Student: The target is the bacterial UPF0235 protein DDZ13_12195.

Target sequence: MHCELSVKVVPGASQEGVAGWLGNALKVKVSALPEKGKANAAVCALLAARLGLPKGSVEVLRGHGSPRKQLRIEGLDERELQARLALKFD

Starting binder: GKVRLELREYDGMLWIVAIFRGRKVPIPYKPDRSAEAFMEEFLSDQADEFPFDDLMKIGNAALEYYRSLQ

Folding the sequences together gives this model.
């Protein structure tokens, strides 16, 4: 099973993490600068860990060169995704 | 502290990089976007990274730089 997630990536941040919703996109802060795929790798790793998933469970489907990305999440459906995101929003 | 501005390309996209107290703040640059939309995105992305006075200093410097590129 899998689901998709829209994110807005903020690179170069002082603290990494999920930082709320911007419309239908989840704001994700990473410390990596947006070069040579580093921000993409950081976002995917951060979300896999945040969601309690094996590394490699999250990949970029669209928006590789854009701060707005669509991600694929392997191992969760939409309901479980939302439940896990709610647990770490505080 | 002074805000320095650079225009950089990363992975085929342009960014205004604000440099403040040794910290790099990359802000997406889309030349067809209004100055208001640019500032709104900066404030939305960065409000929790800086105290308000620093946030506005960086934002206003970046906005001035944005306008100089138009």
């Amino acid at each position: 099973m899998h689901c998709e997630l829209s994110v807005k990536v903020v690179p170069g941040a002082s603290q990494e993490g999920v930082a709320g919703w911007l419309g239908n996109a989840l704001k994700v802060k990473v410390s990596a600068l947006p070069e040579k795929g580093k921000a993409n790798a950081a976002v995917c790793a951060l979300l896999a860990a945040r969601l309690g998933l094996p590394k490699g469970s999250v990949e970029v489907l669209r928006g590789h060169g854009s701060p707005r990305k669509q991600l694929r999440i392997e191992g969760l459906d939409e309901r479980e995704l939302q439940a896990r995101l709610a647990l770490k929003f505080d | 502290g002074k805000v320095r501005l650079e225009l950089r390309e990363y992975d085929g996209m342009l960014w205004i990089v604000a440099i403040f107290r040794g910290r790099k703040v990359p802000i997406p640059y889309k030349p067809d976007r209004s100055a208001e939309a640019f500032m709104e995105e900066f404030l939305s992305d960065q409000a929790d990274e800086f105290p308000f006075d620093d946030l506005m200093k960086i934002g206003n410097a970046a906005l001035e730089y944005y306008r100089s590129l138009q």

Tutor: Every structure and binding outcome here is a computed prediction, not a measurement.

Student: What verdict would you give histidine in place of the binder's Tyr10, isoleucine in place of Trp15 and glycine in place of Lys24?

Tutor: Very unfavourable; predicted binding drops sharply. Originally, Tyr10 rests against target Pro34 and Glu35, Trp15 against target Pro11 and Pro34, and Lys24 against target Leu33. The mutant cannot be placed reliably. Aromatic rings suit proline surfaces, so losing them may hurt, but no mutation is isolated.

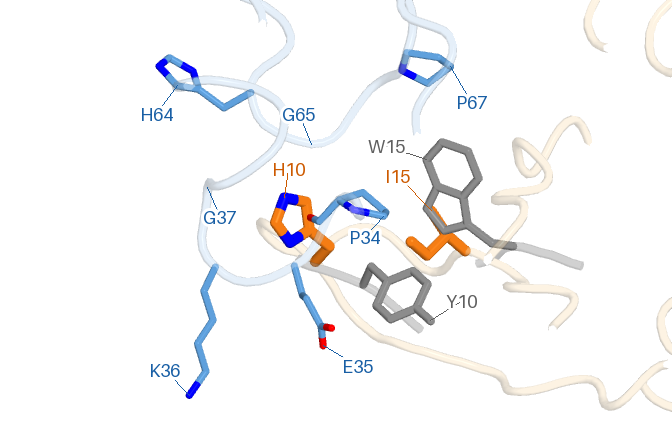
Histidine and isoleucine in place of Tyr10 and Trp15 near target Pro34 and Glu35, with old side chains gray, new ones orange and target residues blue. Each close-up shows one of several predicted models, with close polar atoms joined by dashes; some don't hold up in repeat predictions, and the text doesn't count them.

Student: Briefly: isoleucine in place of Pro26, valine in place of Asp45, tryptophan in place of Glu49, and binding?

Tutor: They severely impair predicted binding, leaving no trustworthy pose. Pro26 normally meets target Pro11 and Pro34, while Asp45 and Glu49 form salt bridges with target Lys8 and Lys29, respectively. Hydrophobic replacements probably suit those lysines poorly.

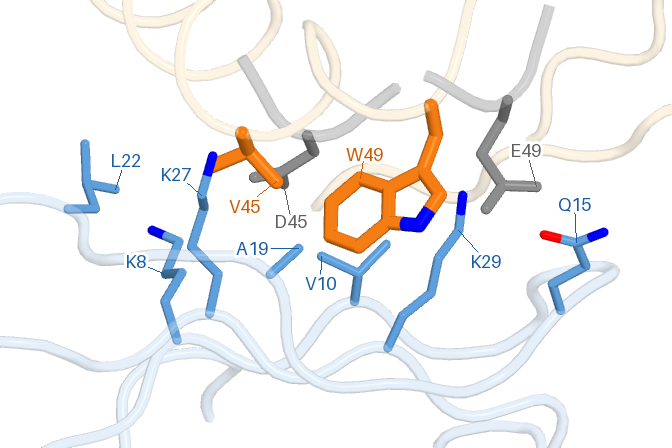
Valine and tryptophan in place of Asp45 and Glu49, near target Lys8, Lys27 and Lys29.

Student: I need a binder at least as good as the running best. Does tyrosine in place of Pro28 clear that bar?

Tutor: It roughly matches it in the predictions, so the starting design stays. Tyrosine extends the contact with target Pro67 to Ser66, and binder Trp15 gains a hydrogen bond to target Gly65. However, binder Asp11 lets go of target Lys36 and Gly37, perhaps cancelling the gain.

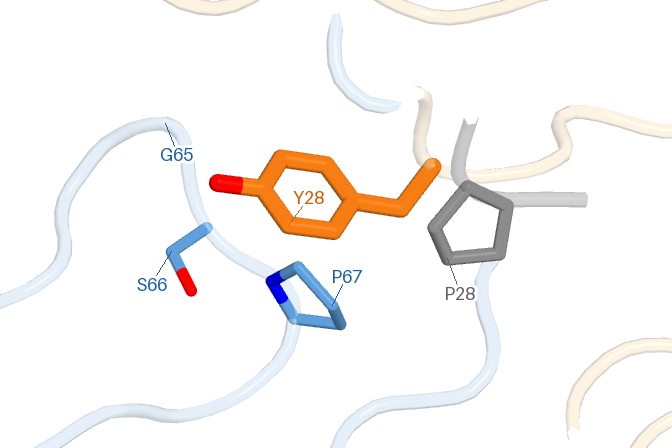
Tyrosine in place of Pro28, near target Ser66 and Pro67.

Student: Does binding get worse or better with histidine in place of Glu49?

Tutor: Worse, the predictions say. Histidine still touches target Ala13 and Lys29, but the salt bridge to that lysine becomes a hydrogen bond. The hydrogen bonds to target Ser14's side chain and backbone disappear, a plausible cause.

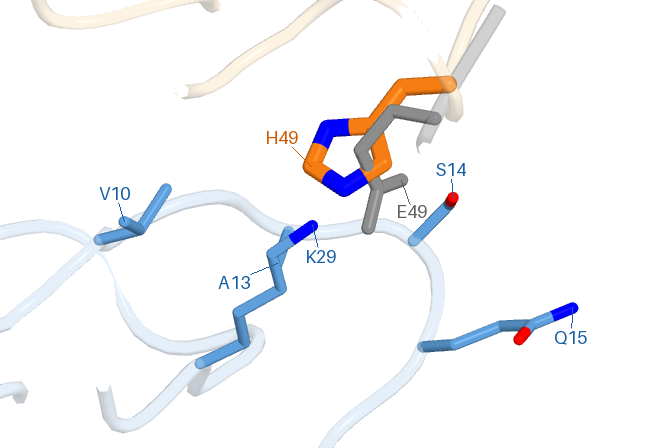
Histidine in place of Glu49, near target Ala13, Ser14 and Lys29.

Student: What is your verdict on alanine in place of Glu41?

Tutor: Unfavourable; computed binding goes down. This helix position loses its salt bridge to target Lys8 and gains nothing, suggesting that the charge pair matters.

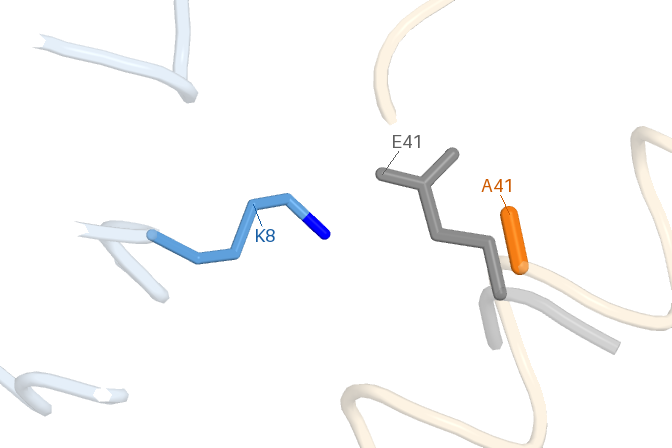
Alanine in place of Glu41, near target Lys8.

Student: Briefly: threonine in place of Asp45?

Tutor: It impairs modelled binding. Threonine keeps the packing against target Val10 and the backbone hydrogen bond to target Lys27, but touches target Lys8 without pairing with its charge. Contact alone seems insufficient there.

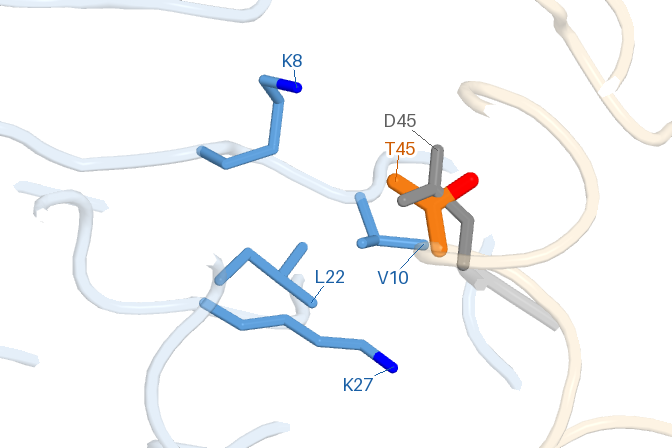
Threonine in place of Asp45, near target Lys8, Val10 and Lys27.

Student: Does a mutant with tyrosine in place of Pro26, isoleucine in place of Pro28 and lysine in place of Glu49 reach the running best?

Tutor: No, it is predicted to fall far short, with no dependable pose. The binder's prolines normally fit against target Pro11, Pro34 and Pro67. Larger residues might spoil that fit, and the new lysine might repel target Lys29, but these effects cannot be separated.

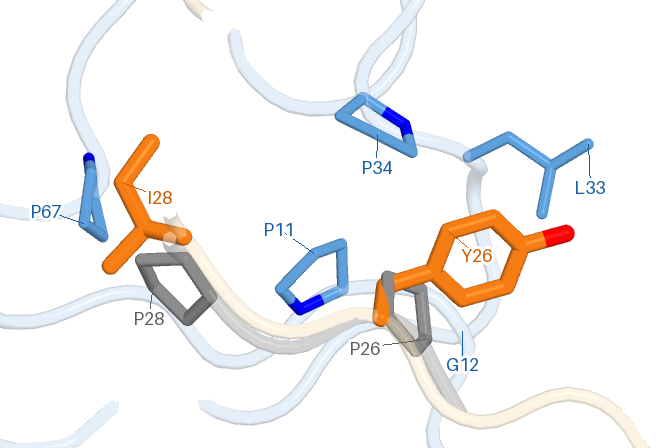
Tyrosine and isoleucine in place of Pro26 and Pro28, near target Pro11, Pro34 and Pro67.

Student: Is binding worse or better with glycine in place of Met13?

Tutor: Better, as modelled, and this becomes the running best. Methionine lies against target Gly65 and Pro67, whereas glycine only grazes the former. Binder Asp11 trades its contacts with target Lys36 for a backbone-to-backbone hydrogen bond with target Gly65. Target Lys27 gains a salt bridge to binder Asp45 and loses its bond to binder Ser44. Removing the side chain may let the backbones approach.

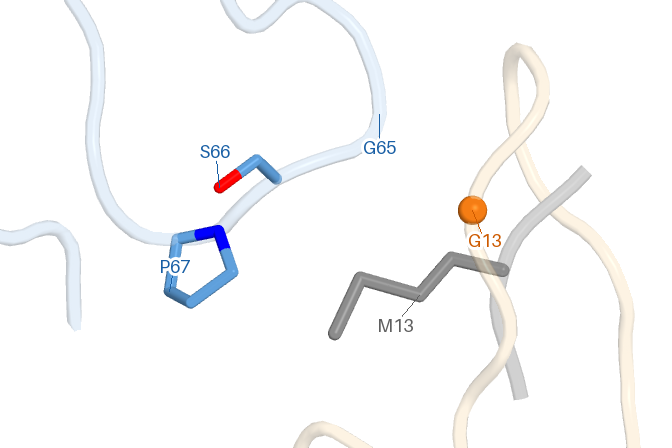
Glycine in place of Met13, near target Gly65 and Pro67.

Student: How would you judge leucine in place of Arg23?

Tutor: Unfavourably; expected binding goes down. Arginine only brushes the target's loop from Gly12 to Ser14, and leucine makes no lasting contact. Elsewhere, binder Asp45 loses its bridge to target Lys27 while other contacts return, so the cause is unclear.

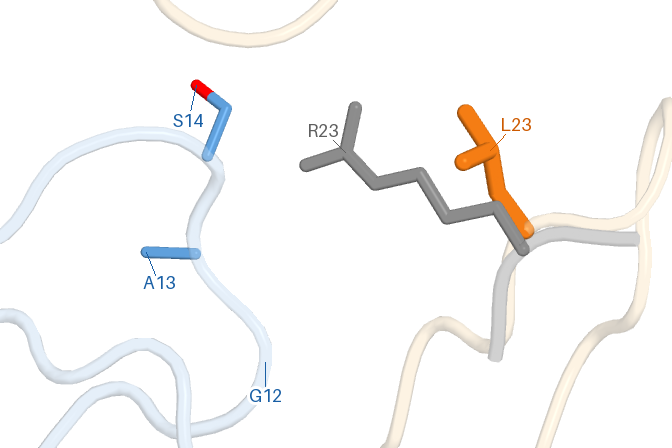
Leucine in place of Arg23, near target Gly12, Ala13 and Ser14.

Student: In short, what comes of asparagine in place of Glu41, histidine in place of Ser44 and serine in place of Asp48?

Tutor: Predicted binding is impaired. The acids' salt bridges to target Lys8 and Lys29 become hydrogen bonds, while the histidine's backbone bonds to target Lys27. Lost charge is a reasonable explanation, though the mutations come together.

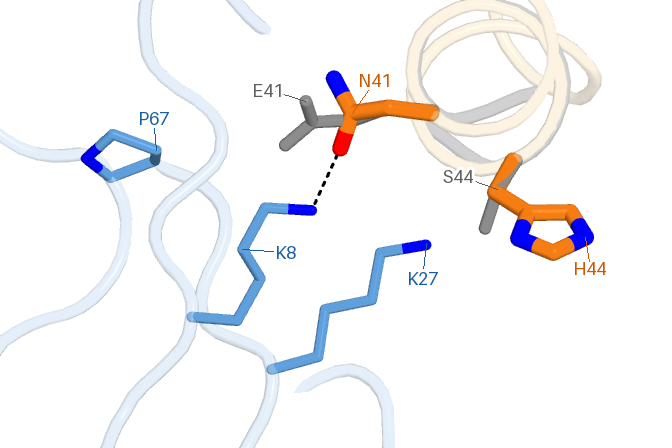
Asparagine and histidine in place of Glu41 and Ser44, near target Lys8 and Lys27.

Student: With Gly13 now in the binder, does tyrosine in place of Pro28 clear the bar?

Tutor: Yes, it surpasses it in the predictions and becomes the running best. Tyrosine again covers target Ser66 as well as Pro67, but now binder Asp11 loses nothing, and binder Ser44 regains its backbone bond to target Lys27. A mutation's value apparently depends on its surroundings.

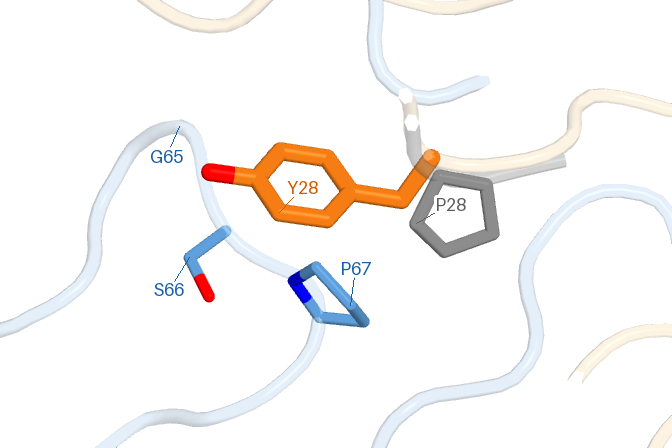
Tyrosine in place of Pro28, near target Gly65, Ser66 and Pro67.

Student: Is binding worse or better with arginine in place of Lys24, aspartate in place of Pro26 and glycine in place of Tyr28?

Tutor: Worse, by prediction. Arginine gains a salt bridge to target Glu35, but aspartate brings a like charge near that residue and loses packing with target Pro11 and Leu33. Glycine gives up most of tyrosine's contact, and binder Glu49 loses its bridge to target Lys29. Together the losses probably outweigh the gains.

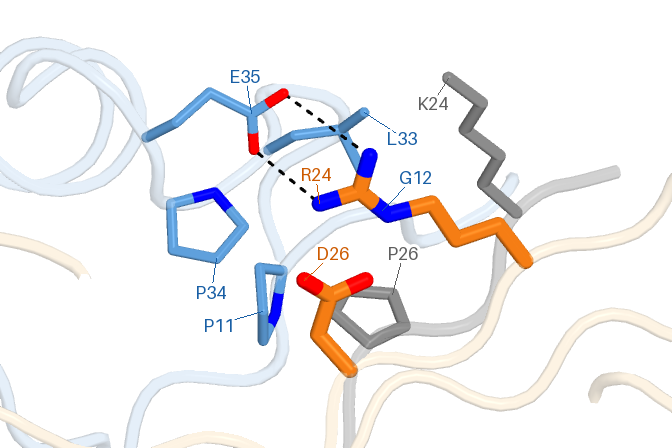
Arginine and aspartate in place of Lys24 and Pro26, near target Leu33, Pro34 and Glu35.

Student: What verdict does threonine in place of Asp11 get?

Tutor: Unfavourable; modelled binding declines. This loop residue keeps its hydrogen bond to target Gly37, adds another to target Pro34 and lies against target His64 and Gly65. Yet both it and binder Trp15 stop hydrogen bonding to target Gly65, which may matter more.

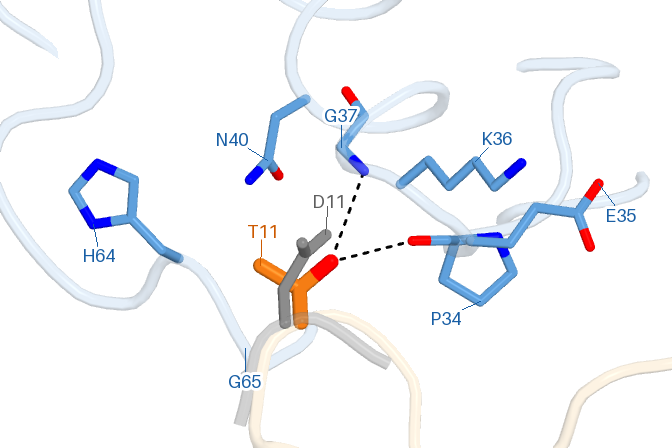
Threonine in place of Asp11, near target Pro34, Gly37 and Gly65.

Student: Briefly: aspartate in place of Pro31, and binding?

Tutor: No appreciable predicted effect, and it is not kept. Neither residue at this loop position steadily touches the target.

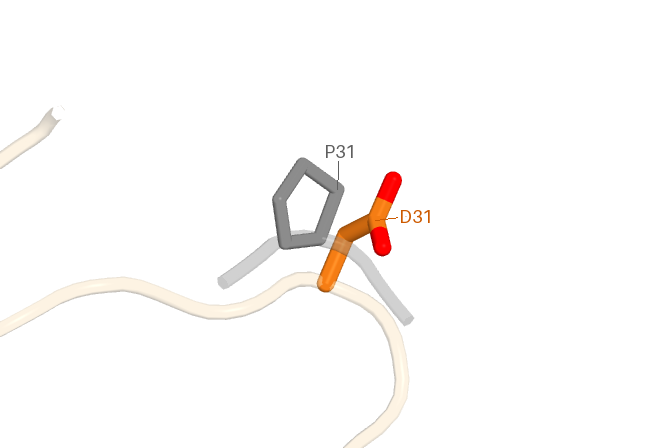
Aspartate in place of Pro31, with no target residue close enough to draw.

Student: Do glutamate in place of Arg4, glutamine in place of Arg33 and lysine in place of Glu64 measure up to the running best?

Tutor: Yes, they about match its computed binding, but are not carried forward. Glutamine removes a positive charge near target Arg68, with no evident benefit in this combination. The other positions make no persistent target contact.

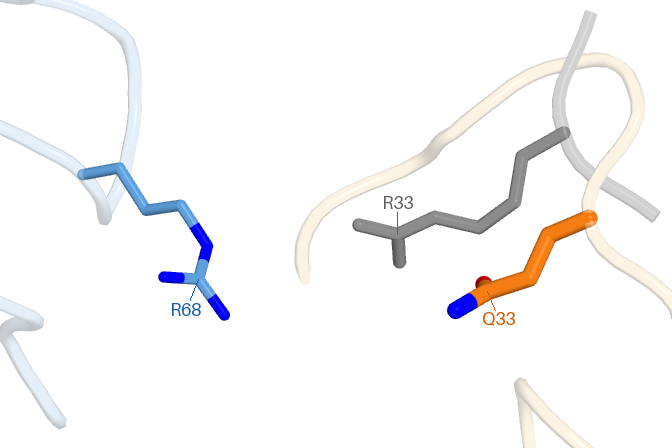
Glutamine in place of Arg33, near target Arg68.

Student: Does tryptophan in place of Ser44 make binding worse or better?

Tutor: Worse, as computed. The backbone hydrogen bond to target Lys27 remains, and the ring adds packing against target Leu22 and Lys27. The contacts do not explain the decline.

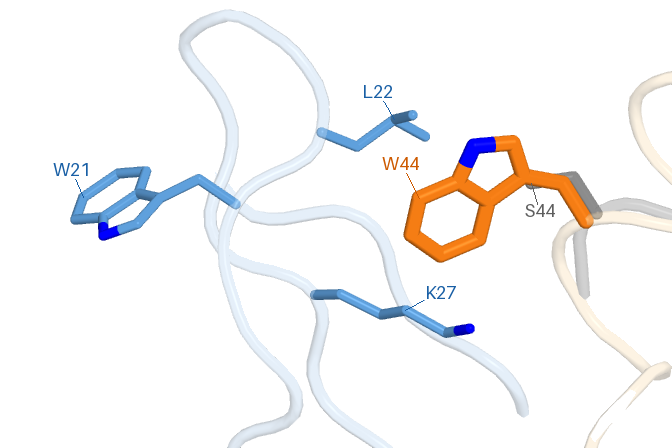
Tryptophan in place of Ser44, near target Leu22 and Lys27.

Student: Your verdict on glutamine in place of Glu49?

Tutor: Neutral; predicted binding is about flat, and glutamate stays. Glutamine loses the salt bridge to target Lys29 but, unlike histidine, preserves the hydrogen bonds to target Ser14. Those bonds therefore seem more important here than charge.

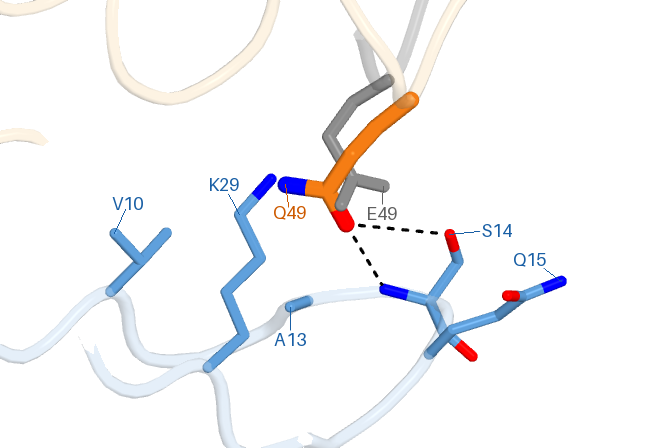
Glutamine in place of Glu49, near target Ser14 and Lys29.

Student: Briefly: isoleucine in place of Val17, threonine in place of Ile19 and lysine in place of Glu64?

Tutor: They improve predicted binding, giving a new running best. None steadily contacts the target before or after, although binder Pro26 now also meets target Gly12. The mutations at 17 and 19, on Trp15's strand, might adjust the binder's sheet, but no single mutation can be credited.

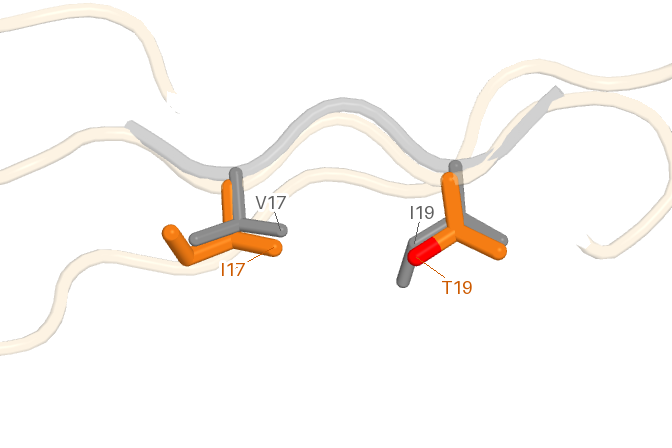
Isoleucine and threonine in place of Val17 and Ile19, with no target residue close enough to draw.

Student: Is binding worse or better with lysine in place of Trp15, serine in place of Lys24 and threonine in place of Glu41?

Tutor: Far worse in the predictions, with no convincing pose. The mutant removes the ring lying against target Pro11, Pro34 and Pro67, the chain touching target Leu33, and an acid paired with target Lys8. Each loss could contribute.

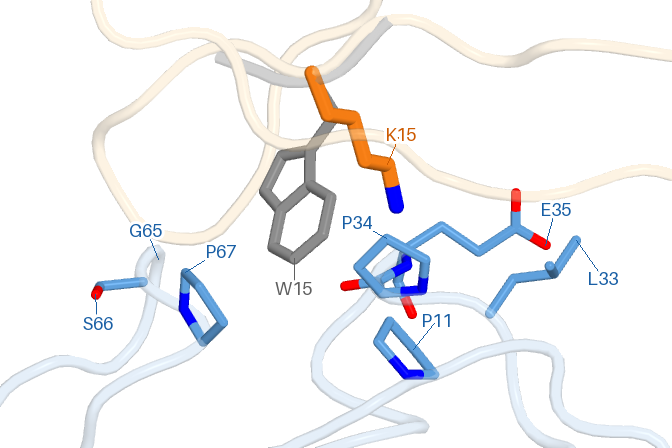
Lysine in place of Trp15, laid onto the earlier design's pose near target Pro11, Pro34 and Pro67.

Student: Which design is best overall?

Tutor: The one carrying Gly13, Ile17, Thr19, Tyr28 and Lys64. It is predicted to bind far better than the start, with a confidently modelled interface.

Final binder: GKVRLELREYDGGLWIIATFRGRKVPIYYKPDRSAEAFMEEFLSDQADEFPFDDLMKIGNAALKYYRSLQ

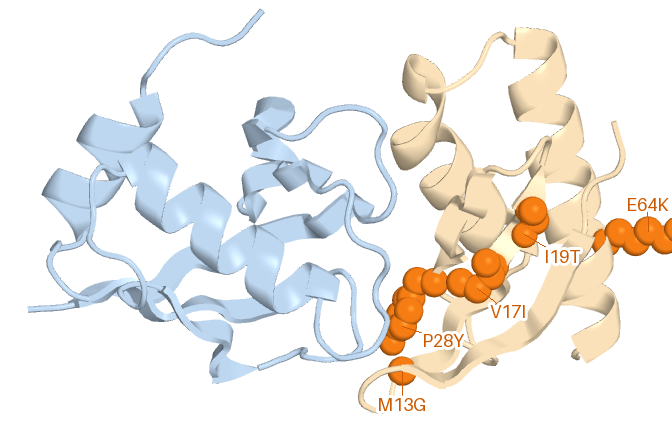
The final complex, with the target pale blue, the binder pale orange and side chains that differ from the start as orange spheres.

Student: What does this target want from a binder?

Tutor: The predictions favour rings against the target's Pro11, Pro34 and Pro67, supplied by binder Tyr10, Trp15, Pro26 and Tyr28, with Lys24's long chain against target Leu33. Of these positions, only 28 is tested alone, and its tyrosine helps once position 13 is glycine. They also favour binder Asp11, hydrogen bonded to the target's backbone at Gly37 and Gly65.

Along the binder's first helix, they favour acids at 41 and 45 for target Lys8, and possibly at 48 for target Lys29. Position 49 suits glutamate or glutamine, either of which hydrogen bonds to target Ser14.

They argue against neutralising the binder's Glu41 or Asp45, and against threonine at 11, leucine at 23, tryptophan at 44 or histidine at 49. Combined mutants also caution against removing the binder's aromatic rings or placing an acid beside target Glu35.